Editing a nanobody against a Lacihabitans LytTR family transcriptional regulator

Target, a LytTR family transcriptional regulator from Lacihabitans: MALKNLHIIRNIELDPEDILMFESDVNYSLIWLQNGRKLTVAKTLKQISEIVKDAPFVRVNRQVMLNAFHVKCLGDNTNKQTVELNNGVKITFSRRRAADAQNYIQKYLIN

Starting nanobody, numbered sequentially along the chain: EVQLVESGGGVVQPGGSLRLSCVASRISEPLSYMAWYRQTPGNQRDWLATISRKGTTKYADSVKGRFTVSRDNAKNTVYLQMNSLRPEDTALYYCRDLVRDYWGQGTLVTVSS

All structures and binding outcomes here were computed, and none came from an experiment.

The first design carried R53->D in CDR2, and its predicted association with the target was on par with the starting nanobody, which remained the reference. Arginine had rested against target L3 and hydrogen bonded to the backbone of K4. Aspartate kept the L3 contact and bonded to that residue's backbone instead, although it put a negative charge near target E17. The arginine itself seemed dispensable.

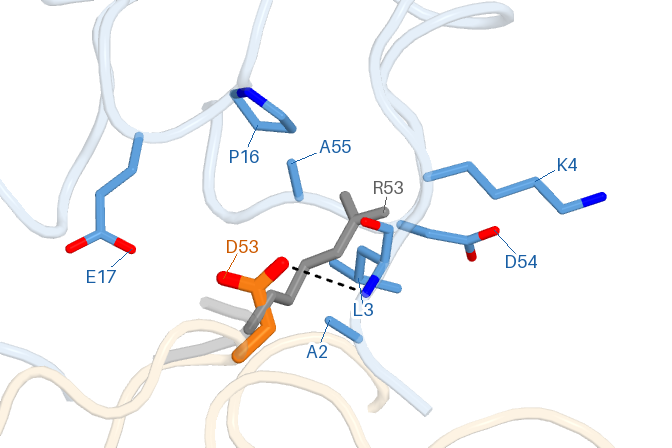
R53->D, with the old side chain in gray, the new one in orange and target residues including L3, K4 and E17 in blue. Only one of the repeated predictions is pictured each time, with dashes for its possible hydrogen bonds; the discussion ignores those that don't recur across predictions.

Relative to the reference, L31->E/S32->D in CDR1 made the modelled interaction weaker. Position 31 lost a faint contact with target L3, and position 32 lost its hydrogen bond to the backbone of target D54. Placing an acid beside D54 was plausibly unfavorable, but neither edit was tried alone.

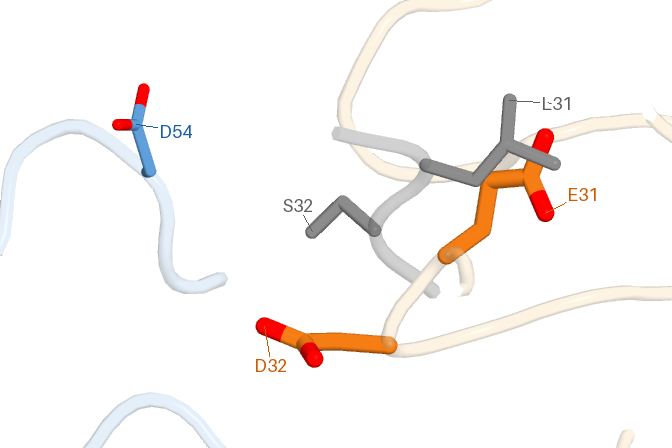
L31->E/S32->D shown with target D54.

With S28->G, predicted binding came out about equal to the reference. Serine and glycine both only grazed target M1, so there was apparently little to lose, and the edit was not kept.

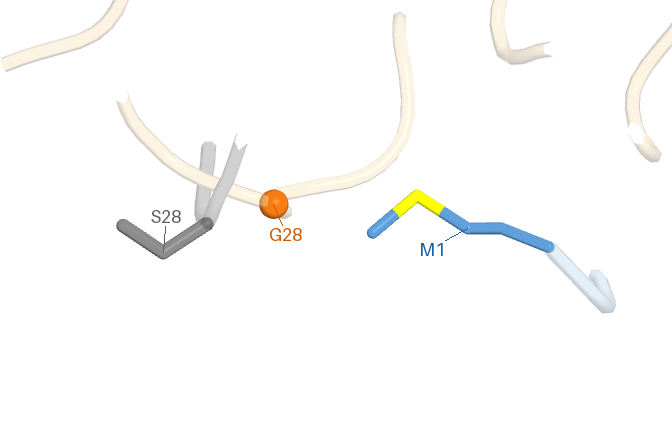
S28->G beside target M1.

For Y33->K/K54->Q, computed binding deteriorated sharply. Binder Y33 had lain against target P56 and F69, while K54 had formed salt bridges with target D15 and D18. The variant could not be placed reliably, so its contacts were unknown. Putting a charge on a nonpolar patch and removing one from an acidic patch could each have contributed.

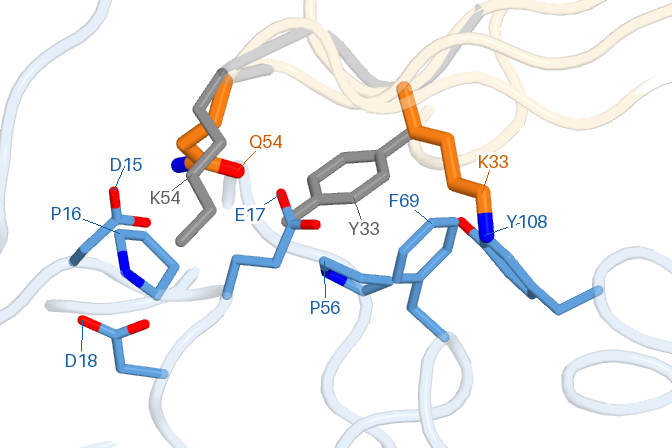
Y33->K/K54->Q laid onto the earlier design's pose, with target residues including D15, D18, P56 and F69.

Benchmarked against the reference, the S52->H variant ranked far lower for predicted binding. The serine had hydrogen bonded to target E17 while sitting against F69. No dependable binding geometry emerged with histidine, perhaps because its ring could not fit where the small hydroxyl had.

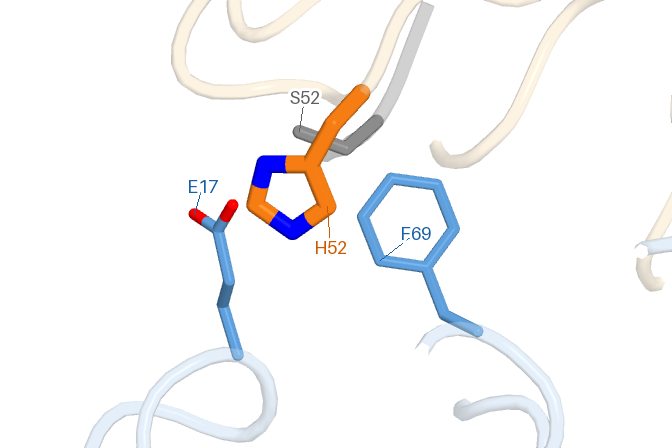
S52->H with target E17 and F69.

For the binder carrying L98->A in CDR3, association was predicted to be less favorable than for the reference. Leucine had leaned on target Y108, with its backbone hydrogen bonding to K107 and Y108. The alanine variant's placement was uncertain. Since alanine can offer the same backbone groups, the missing side chain bulk was the likely cause.

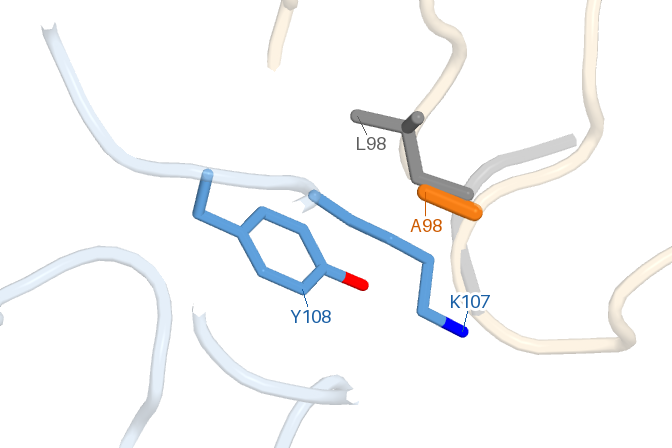
L98->A with target K107 and Y108.

Y33->W in CDR1 made the predicted interaction stronger, and this design became the reference. Tyrosine had covered target P56 and F69, whereas tryptophan also reached P16, A55 and Y108. The larger ring probably filled this mostly nonpolar surface more completely, outweighing a lost contact between binder R53 and target L3.

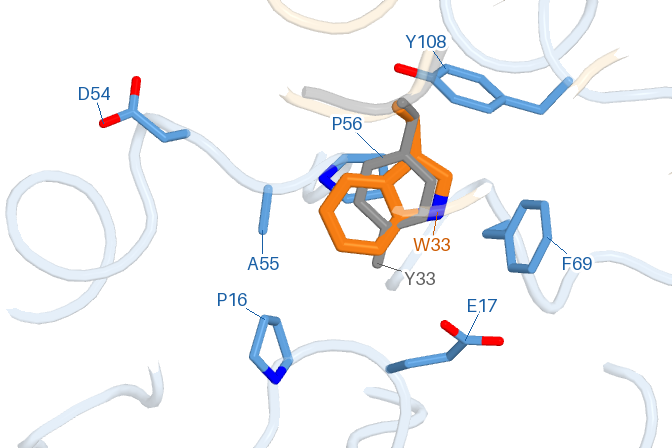
Y33->W among target residues including P16, A55, P56, F69 and Y108.

With K54->R added in CDR2, modelled binding came out stronger than for the reference. In the W33 background, lysine had touched target L3 and E17 and formed a salt bridge only with D18. Arginine paired with D15, E17 and D18, presumably because its broad guanidinium group could engage several carboxylates at once. The reference now carried W33 and R54.

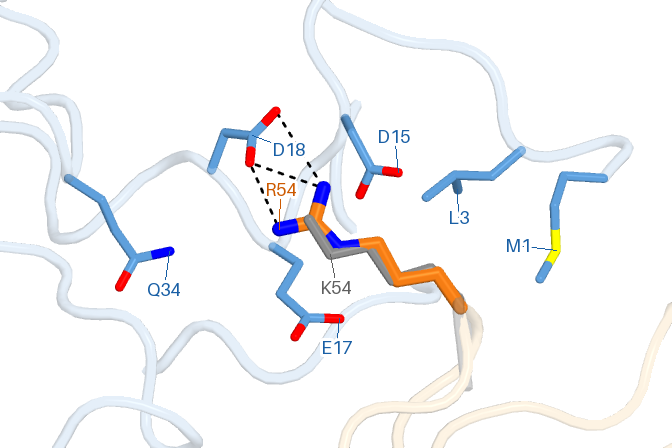
K54->R with target residues including L3, D15, E17 and D18.

For L98->P, predicted binding deteriorated relative to the reference. Proline kept the backbone hydrogen bond to target K107 and the contact with Y108, and it also pressed against K107. Other contacts appeared elsewhere, including binder T50 against target F69, so the contacts did not explain the decline.

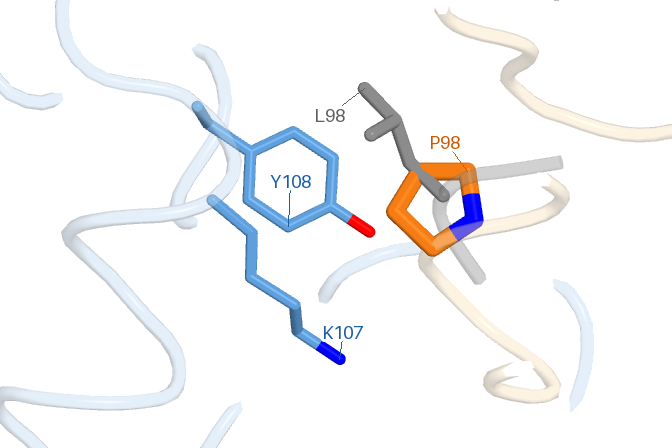
L98->P beside target K107 and Y108.

Set against the reference, the V99->N variant ranked far lower for computed binding. This CDR3 valine had nestled against the target loop of D54, A55 and P56. Asparagine still touched A55 and made hydrogen bonds with target Y104, Y108 and the D54 backbone, but it no longer covered P56. The new bonds probably could not repay the lost nonpolar contact and the cost of pulling an amide out of water.

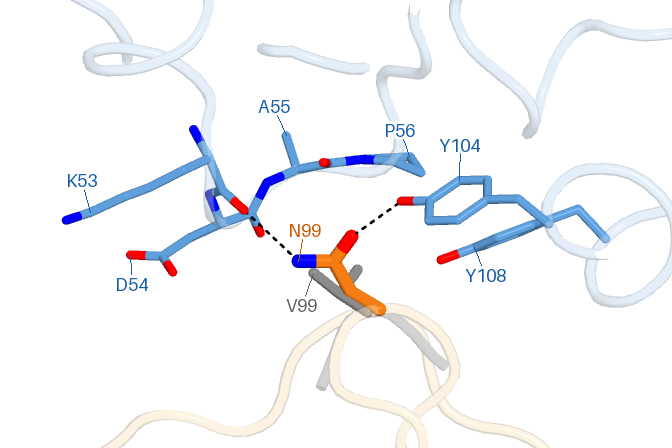
V99->N with target residues including D54, A55, P56, Y104 and Y108.

For the binder carrying Y59->S in CDR2, predicted association was on par with the reference. Tyrosine had only brushed target I110, and serine made no lasting contact, which suggested a peripheral position. The tyrosine stayed.

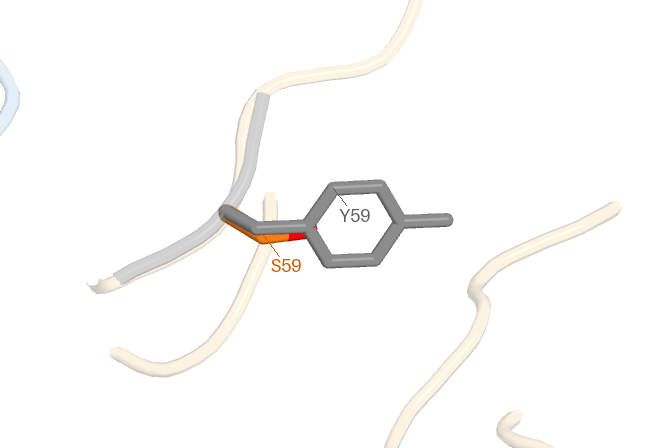
Y59->S, with no target residue close enough to be drawn.

Relative to the reference, S32->T/R100->K made the modelled interaction neither stronger nor weaker. Both binder positions, one in CDR1 and one in CDR3, had marginal contact with target D54 before and after. These conservative edits were not carried forward.

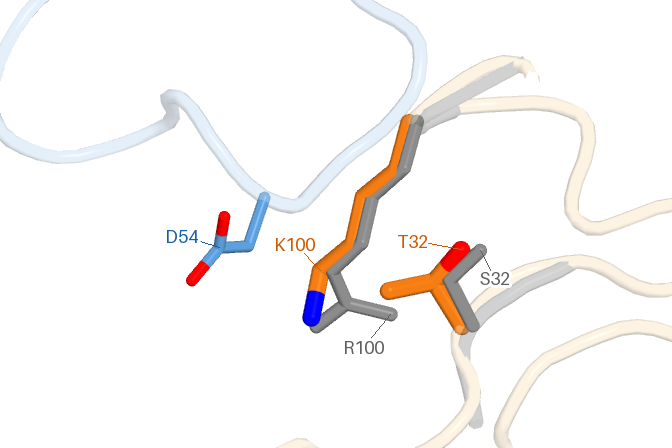
S32->T/R100->K near target D54.

With T50->V/R53->P in CDR2, predicted binding came out stronger, and the design became the reference. Threonine had hardly reached target F69, while the similarly sized but nonpolar valine settled against it. At position 53, arginine's contact with target M1 gave way to proline's with L3. Binder W33 also gained contact with L3, and binder W47 and K58 gained hydrogen bonds to the backbones of target K107 and Y108, respectively. Better nonpolar packing or a stiffer loop could have been responsible, but the gain could not be assigned to either edit alone.

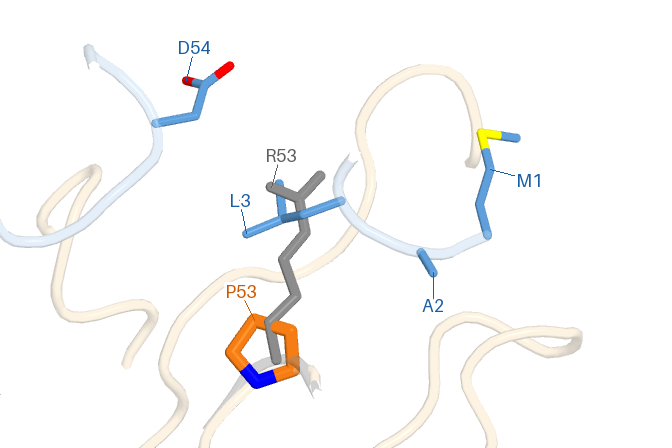
R53->P with target M1, A2, L3 and D54.

For L98->W, computed binding deteriorated relative to the reference. Leucine had rested on target K107 and Y108. Tryptophan spread over P56, F69, Y108 and L109, and hydrogen bonding shifted from K107 to Y108. Although some contacts appeared elsewhere, binder W33 lost target Y108, and the newly gained W47 and K58 bonds disappeared. The second large ring may have competed for surface that W33 already occupied.

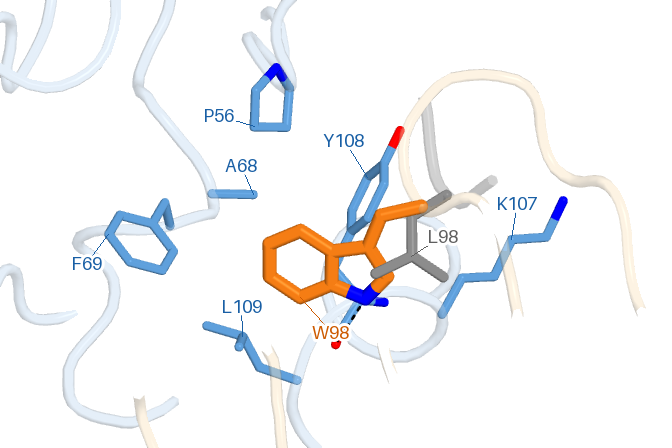
L98->W among target residues including P56, F69, K107, Y108 and L109.

Benchmarked against the reference, the S52->V variant ranked far lower for predicted binding. Valine still met target F69 but had no hydroxyl for E17, and binder K58 lost its bond to the target Y108 backbone. Together with the histidine result, this suggested that the site needed a small hydrogen bond donor.

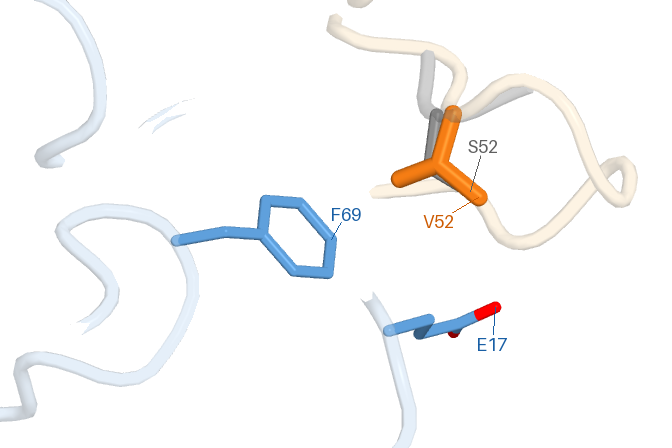
S52->V beside target E17 and F69.

For the binder carrying V99->H, modelled association was disfavored relative to the reference. Histidine kept contact with target D54 and bonded to the backbone of target K53, but gave up valine's contacts with A55 and P56. Binder K58 also lost its bond to target Y108. As with asparagine, a polar interaction seemed a poor trade for a compact nonpolar fit.

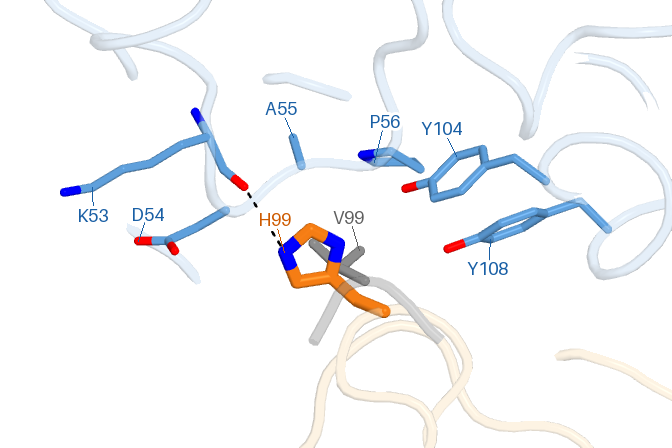
V99->H with target residues including K53, D54, A55 and P56.

The best design overall carried Y33->W/T50->V/R53->P/K54->R. It ranked far above the starting nanobody for predicted binding, and its interface was modelled with confidence.

Final sequence: EVQLVESGGGVVQPGGSLRLSCVASRISEPLSWMAWYRQTPGNQRDWLAVISPRGTTKYADSVKGRFTVSRDNAKNTVYLQMNSLRPEDTALYYCRDLVRDYWGQGTLVTVSS

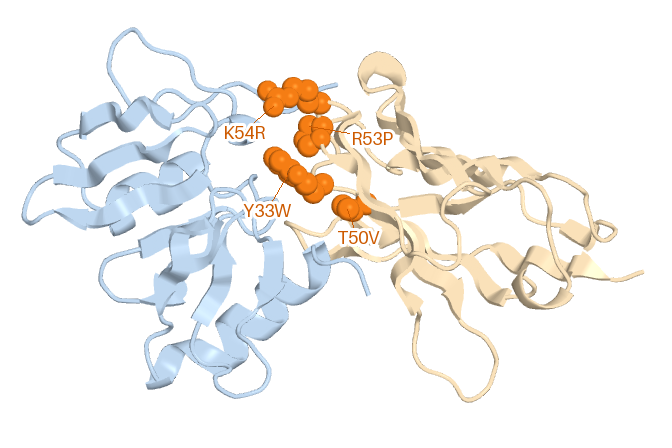
The whole final complex, with the target in pale blue, the binder in pale orange and the side chains that differ from the start as orange spheres.

Taken together, the predictions favored a binder that covered the target's nonpolar surface around P56, F69 and Y108 with side chains of the appropriate size. That meant a large aromatic at binder position 33, leucine at 98 and a compact valine at 99. At the target's acidic D15, E17 and D18, they favored arginine at binder position 54 and a small hydroxyl at 52, with the unedited binder T56 also bonding to E17. Binder V50 and P53 were favored as a pair, against target F69 and L3, while positions 28 and 59 were indifferent to the edits tried.

The predictions argued against replacing binder S52 with histidine or valine, making position 99 polar, or swapping L98 for a smaller, bulkier or cyclic residue. They also disfavored the acidic pair at binder positions 31 and 32, and lysine at 33 combined with a neutral residue at 54. Extra contacts or hydrogen bonds were not enough on their own, especially when they displaced existing nonpolar packing.